Substitutions in a minibinder directed at a VRR-NUC domain protein

Target, VRR-NUC domain protein: MNLAKIPADIPVFGDVNFRGKCPLETPEQISFLTLLRREFPDLAEIAVHIRNEGKRSKRQGAQQKAEGMNTGASDIVIPCEPPILIELKRRDHTLSSTSNEQLKYLINAQKLGAFACYALGAVGAMEAVRVWHTTKTAR

Starting minibinder: MFSEEEVRELRRELRELAEEFLESARLLAEIAATMPDPELKRIYSEAGRINVEEAREILERLER

This is the structural model for those sequences.
Amino acid sequence: MNLAKIPADIPVFGDVNFRGKCPLETPEQISFLTLLRREFPDLAEIAVHIRNEGKRSKRQGAQQKAEGMNTGASDIVIPCEPPILIELKRRDHTLSSTSNEQLKYLINAQKLGAFACYALGAVGAMEAVRVWHTTKTAR
Amino acid sequence: MFSEEEVRELRRELRELAEEFLESARLLAEIAATMPDPELKRIYSEAGRINVEEAREILERLER
């Protein structure tokens, strides 16, 4: 994905310099949710995973949009305070893509007070949650 | 319910998913081996074990 087009106030957690073979997004999502359950069980109980259109059927995607789903919605939403929104990407970000709709969604959510970010791999996503937690408790 | 062909296709897809989790586990183990930070090494190793367990659960379903 093109990091240069991401505004500086939308953080990207993880190793942006990593290159090479790495897990696909689905294994990373499962790893993240399991790691989240171990370290932040209260957050994991309310985390919602939303699949993007990737390999889903066109009919399934069309039905979700007709039912009012935002086409740019984040992969993972945790409705805590402030809400956490994570677009989970592969550890090597060059093997993943981001759409203008995904980016616009994160920007709009951040303007409304959410902790909105990209995360590279499950470990990047856990870093994001730890930063969220540290920021909240530093007050 | 599901036809015989639909069952074969579902079983094929589950096998492919289990293979994805096993490949992910191998990659996470390699990443953990190269981590100098002991805490990152532990986290990546744990992620690898999570992926092995997901593959095991899928393969157990396929034995039925």

All structures and effects described here were obtained by computation, and none was measured experimentally.

1. Ile43Tyr replaced a residue in binder helix 2 that only grazed target Leu35, Val123 and Arg130. Predicted binding was reduced, and the starting design remained the current lead. The variant could not be placed reliably on the target, possibly because the aromatic ring needed more room than was available.

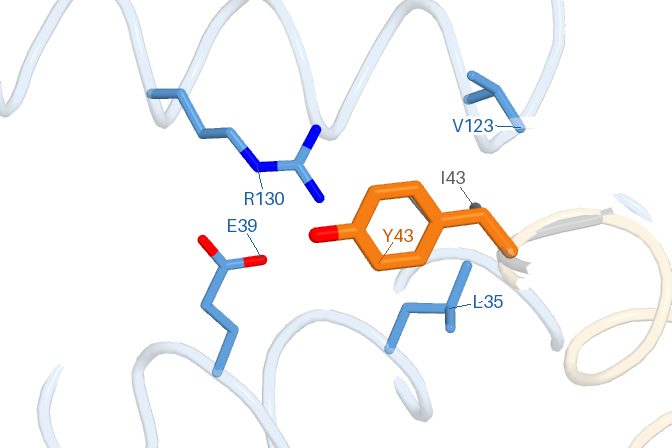
Ile43Tyr near target Leu35, Glu39, Val123 and Arg130, with the old side chain gray, the new one orange and target residues blue. Throughout, dashed lines are the polar contacts of just the one model drawn; the discussion ignores those that don't recur across predictions.

2. Leu40Ile and Ala47His were combined in helix 2, where Leu40 had lightly touched target Val123 and Ala47 had brushed target Ser31. The variant was expected to be a weaker binder and was dropped. Its position on the target was uncertain, and neither substitution could be blamed individually.

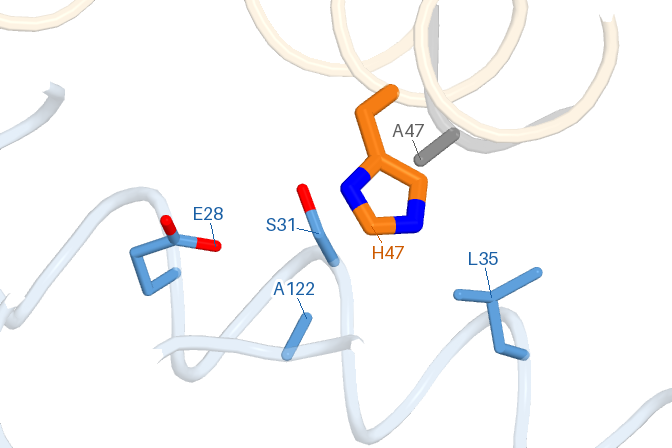
Ala47His with target Glu28, Ser31, Leu35 and Ala122.

3. Leu27Ile altered a helix 1 residue that lay against the target loop residues Lys21, Cys22 and Pro23. Predicted binding was greatly improved, and this variant became the current lead. The binder shifted: Ile27 contacted only Lys21 and Cys22, and binder Arg26 approached the similarly charged target Lys21. These contacts did not explain the gain, although the β-branched side chain may have favored a better overall seating.

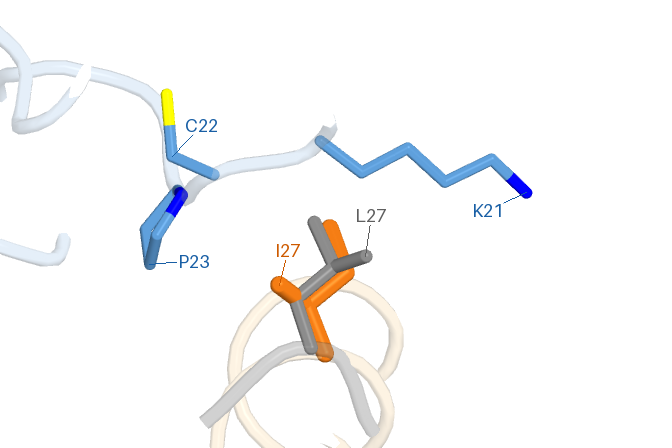
Leu27Ile beside target Lys21, Cys22 and Pro23.

4. Ile31Trp enlarged a helix 1 side chain that had rested on target Arg91. The result was expected to be a much weaker binder and was discarded. Trp31 reached target Phe18, Cys22 and Pro23 as well as Arg91. In helix 2, however, Glu46 lost target Leu35, Ile50 lost target Leu35 and Arg38, and Arg42 neared the positive charge of target Arg38, while Ile43 gained contact with Leu35. The bulky indole probably disturbed the fit of that helix.

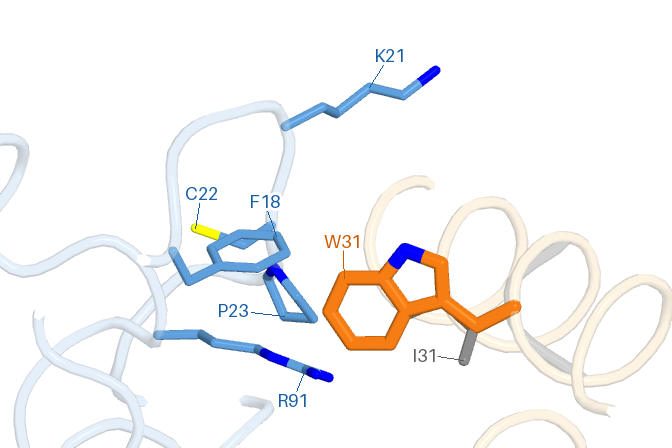
Ile31Trp among target Phe18, Lys21, Cys22, Pro23 and Arg91.

5. Val7Thr changed a helix 1 residue with no persistent target contact. Predicted binding was essentially unchanged, and the current lead was kept. Thr7 also stayed clear of the target, which probably explained why the added hydroxyl mattered little.

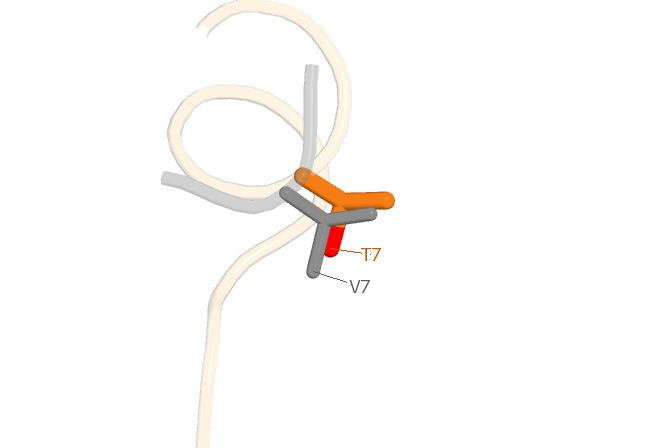
Val7Thr, with no target residue near enough to be shown.

6. Phe21Thr removed a helix 1 ring that had packed against target Pro27 and Ile30. Predicted binding was sharply reduced, so Phe21 was retained. Threonine scarcely reached either residue, and a new salt bridge from binder Glu30 to target Lys21 did not compensate. This nonpolar patch appeared to need a large hydrophobic partner.

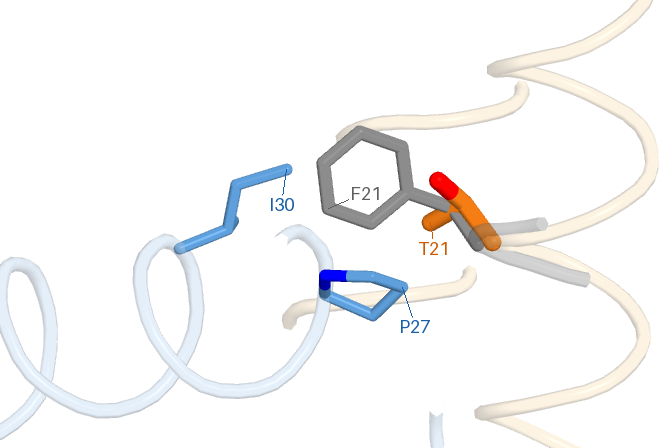
Phe21Thr facing target Pro27 and Ile30.

7. Asn51Gln lengthened the helix 2 residue that hydrogen-bonded to target Ser31. The variant was expected to be a far weaker binder and was set aside. No dependable binding arrangement emerged. Since both side chains end in an amide, the extra methylene may have carried that group out of hydrogen-bonding position.

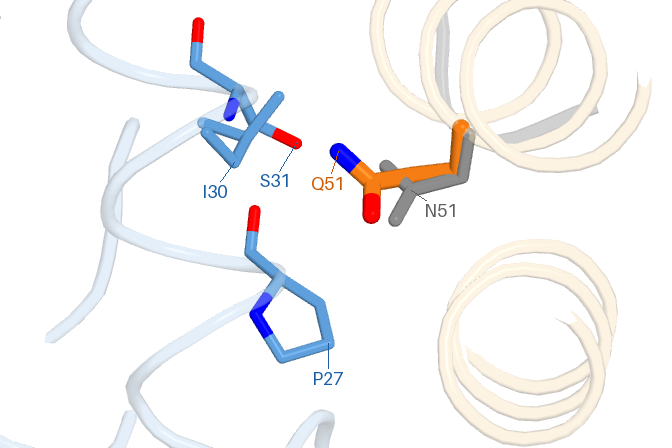
Asn51Gln near target Pro27, Ile30 and Ser31.

8. Phe21Ala and Ser24Ala were made together in helix 1. Phe21 had covered target Pro27 and Ile30, and Ser24 had sat against target Pro23 and Pro27. A large reduction in predicted binding followed, and the current lead stood. The complex was not modelled with confidence. Loss of the ring was a plausible cause, given trial 6, but Ser24Ala was not tested separately.

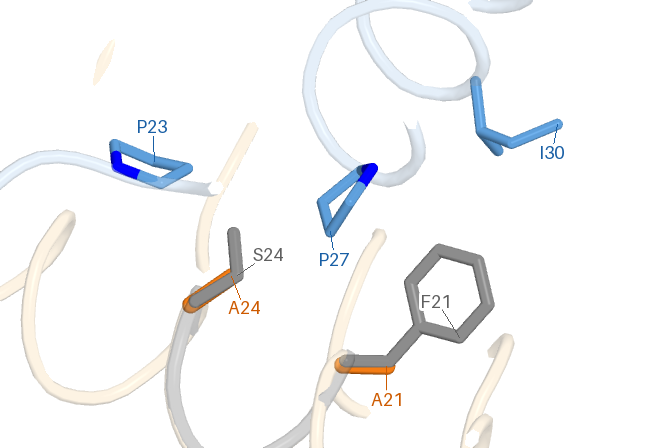
Phe21Ala and Ser24Ala with target Pro23, Pro27 and Ile30.

9. Leu17Phe replaced a helix 1 residue in marginal contact with target Thr26. Predicted binding stayed about the same, and the substitution was not adopted. The ring packed more fully on Thr26, but this apparently peripheral contact seemed to contribute little.

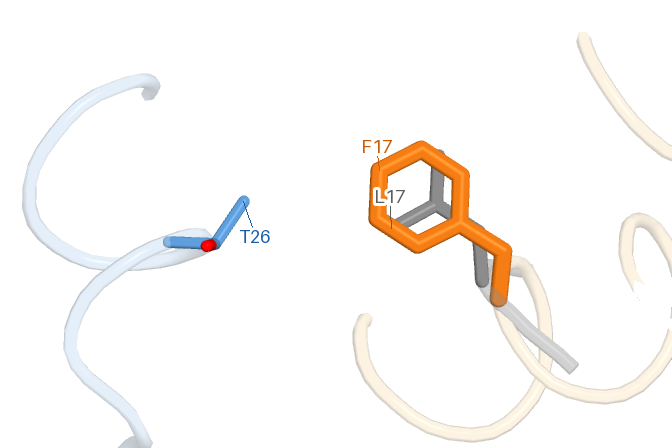
Leu17Phe next to target Thr26.

10. Glu46Trp replaced a helix 2 residue that packed on target Leu35 and Arg38 and formed a salt bridge with the latter. Predicted binding was strongly reduced, and Glu46 was kept. The variant had no well-defined position on the target. Loss of the charge pair, the added bulk, or both could have been responsible.

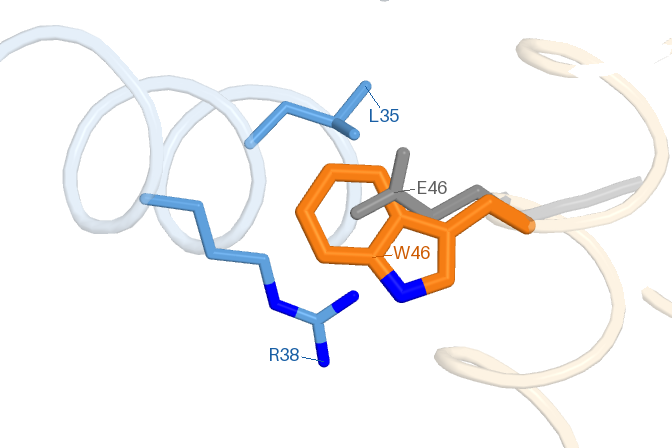
Glu46Trp opposite target Leu35 and Arg38.

11. Leu17Glu in helix 1 was paired with Ile50Leu in helix 2. Leu17 had just touched target Thr26, whereas Ile50 had packed against target Thr34, Leu35 and Arg38. The variant was expected to be a much weaker binder and was not pursued. It could not be positioned reliably. Either the new charge or the altered branching might have been at fault, and this trial did not separate them.

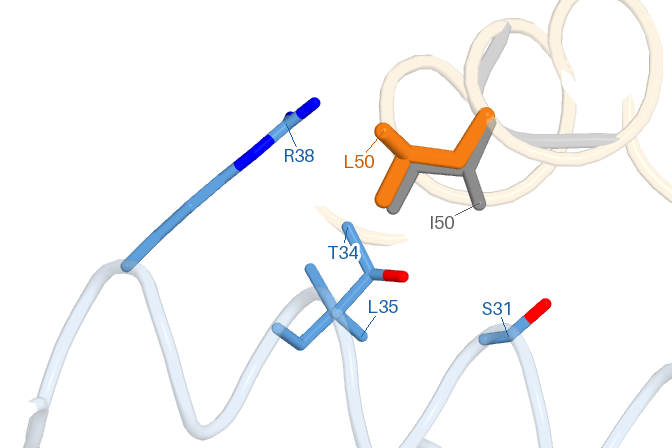
Ile50Leu with target Ser31, Thr34, Leu35 and Arg38.

12. Ala47Met extended a helix 2 side chain that had made only slight contact with target Ser31. The variant was expected to be a stronger binder and became the current lead. Met47 packed against target Ser31, Leu35 and Ala122. Binder Arg26 no longer lay close to target Lys21, although binder Ile31 and Glu46 lost their packing on target Arg91 and Leu35, respectively. The flexible, nonpolar chain probably filled space that alanine had left empty, which the rigid, more polar histidine of trial 2 may have done poorly.

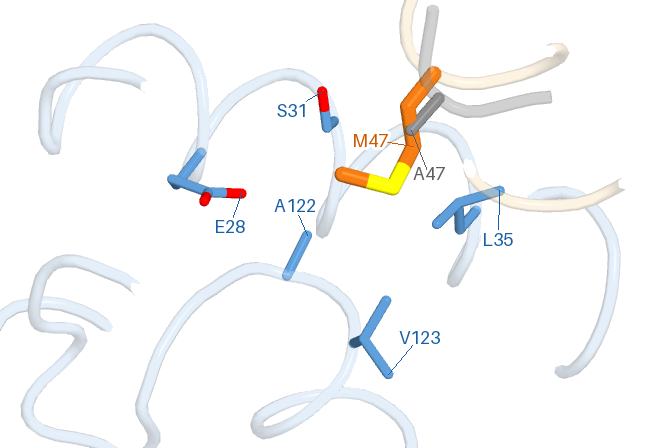
Ala47Met among target Glu28, Ser31, Leu35, Ala122 and Val123.

13. Glu20Tyr changed a helix 1 residue that rested on target Leu24. Predicted binding was reduced, leaving the current lead in place. Tyr20 contacted the same leucine, so the contacts offered no clear reason for the decline.

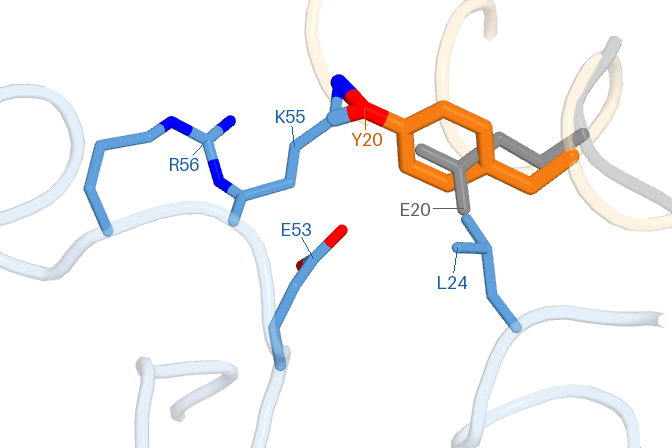
Glu20Tyr near target Leu24, Glu53, Lys55 and Arg56.

14. Leu28Tyr and Ile31Thr were introduced together in helix 1. Leu28 had packed on target Pro23, while Ile31 by then only skimmed target Lys21 and Arg91. Predicted binding was improved, and both substitutions entered the current lead. Tyr28 kept the Pro23 contact, packed on target Glu28 and hydrogen-bonded to target Glu28 and Ser31. Thr31 only brushed Arg91, and binder Met47 lost contact with target Ala122. A ring tipped with a hydroxyl plausibly suited this partly polar site, but neither substitution was tested alone.

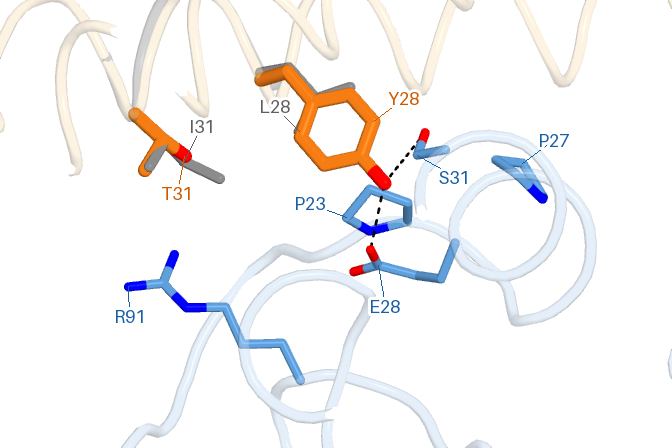
Leu28Tyr and Ile31Thr with target Pro23, Pro27, Glu28, Ser31 and Arg91.

15. Leu17Glu was next made on its own, at a helix 1 position that lightly touched target Thr26 and Arg59. No appreciable change in binding was predicted, and Leu17 was retained. Glu17 formed no lasting target contact. This tolerance pointed to Ile50Leu as the likelier cause of the loss in trial 11, although the current lead had since changed.

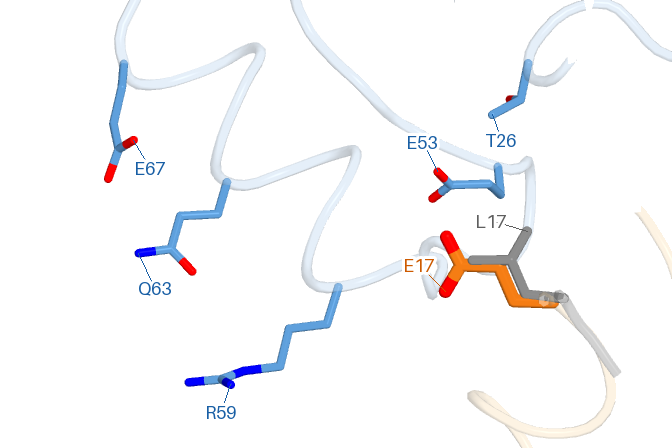
Leu17Glu near target Thr26, Glu53, Arg59, Gln63 and Glu67.

16. Glu54His replaced a helix 2 residue lying against target Ile30. Predicted binding was greatly reduced, and the substitution was rejected. His54 still packed on Ile30, so the contacts did not account for the loss. The negative charge or flexibility of glutamate may have mattered.

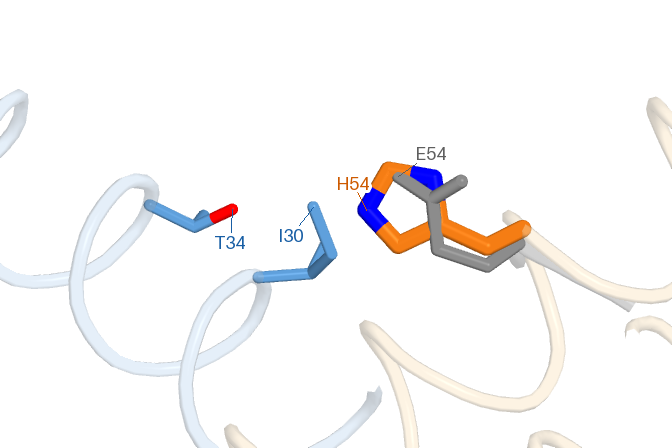
Glu54His beside target Ile30 and Thr34.

17. Tyr28Lys replaced the helix 1 residue that packed on target Pro23 and Glu28 and hydrogen-bonded to target Glu28 and Ser31. The variant was expected to be a far weaker binder, and Tyr28 was kept. Lys28 retained the Pro23 contact and the Ser31 hydrogen bond and formed a salt bridge with Glu28. It no longer packed on Glu28, however, and binder Glu20 lost contact with target Pro27. The charge pair probably could not repay the loss of the ring and the cost of stripping water from lysine.

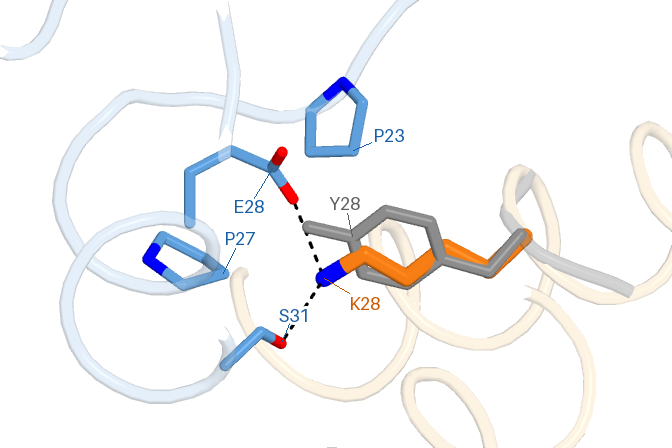
Tyr28Lys with target Pro23, Pro27, Glu28 and Ser31.

The best design came from trial 14 and carried Leu27Ile, Leu28Tyr, Ile31Thr and Ala47Met. Its interface was modelled with confidence, and it was expected to be a much stronger binder than the starting design.

Final minibinder: MFSEEEVRELRRELRELAEEFLESARIYAETAATMPDPELKRIYSEMGRINVEEAREILERLER

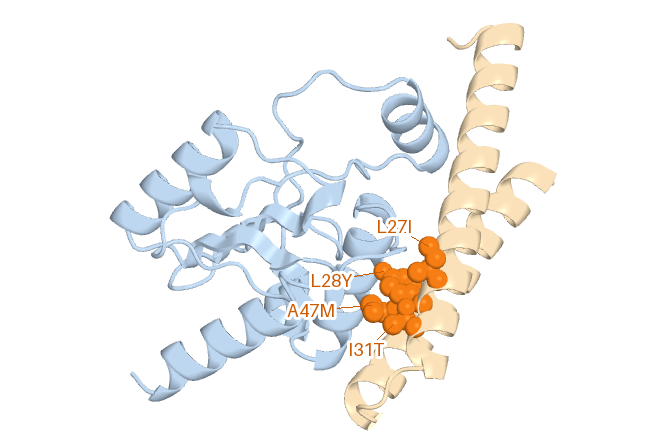
The final complex, with the target pale blue, the binder pale orange and side chains differing from the start shown as orange spheres.

On binder helix 1, the predictions favored a large hydrophobic residue, Phe21, over target Pro27 and Ile30, and β-branched Ile27 against the target loop from Lys21 to Pro23. They also favored Tyr28, together with small Thr31, combining packing on target Pro23 with hydrogen bonds to target Glu28 and Ser31. On helix 2, they favored acidic Glu46 opposite target Arg38, flexible nonpolar Met47 against target Ser31 and Leu35, the short amide of Asn51 at target Ser31 and, less certainly, Ile50 on target Thr34. Glu20 and Glu54 were preferred to the rings tried in their place, while positions 7 and 17 tolerated the changes tested. The predictions argued against bulky aromatics at binder positions 31, 43 and 46, a small residue at 21, lysine at 28 and a longer amide at 51, and showed that added contacts could be outweighed by a poorer fit elsewhere.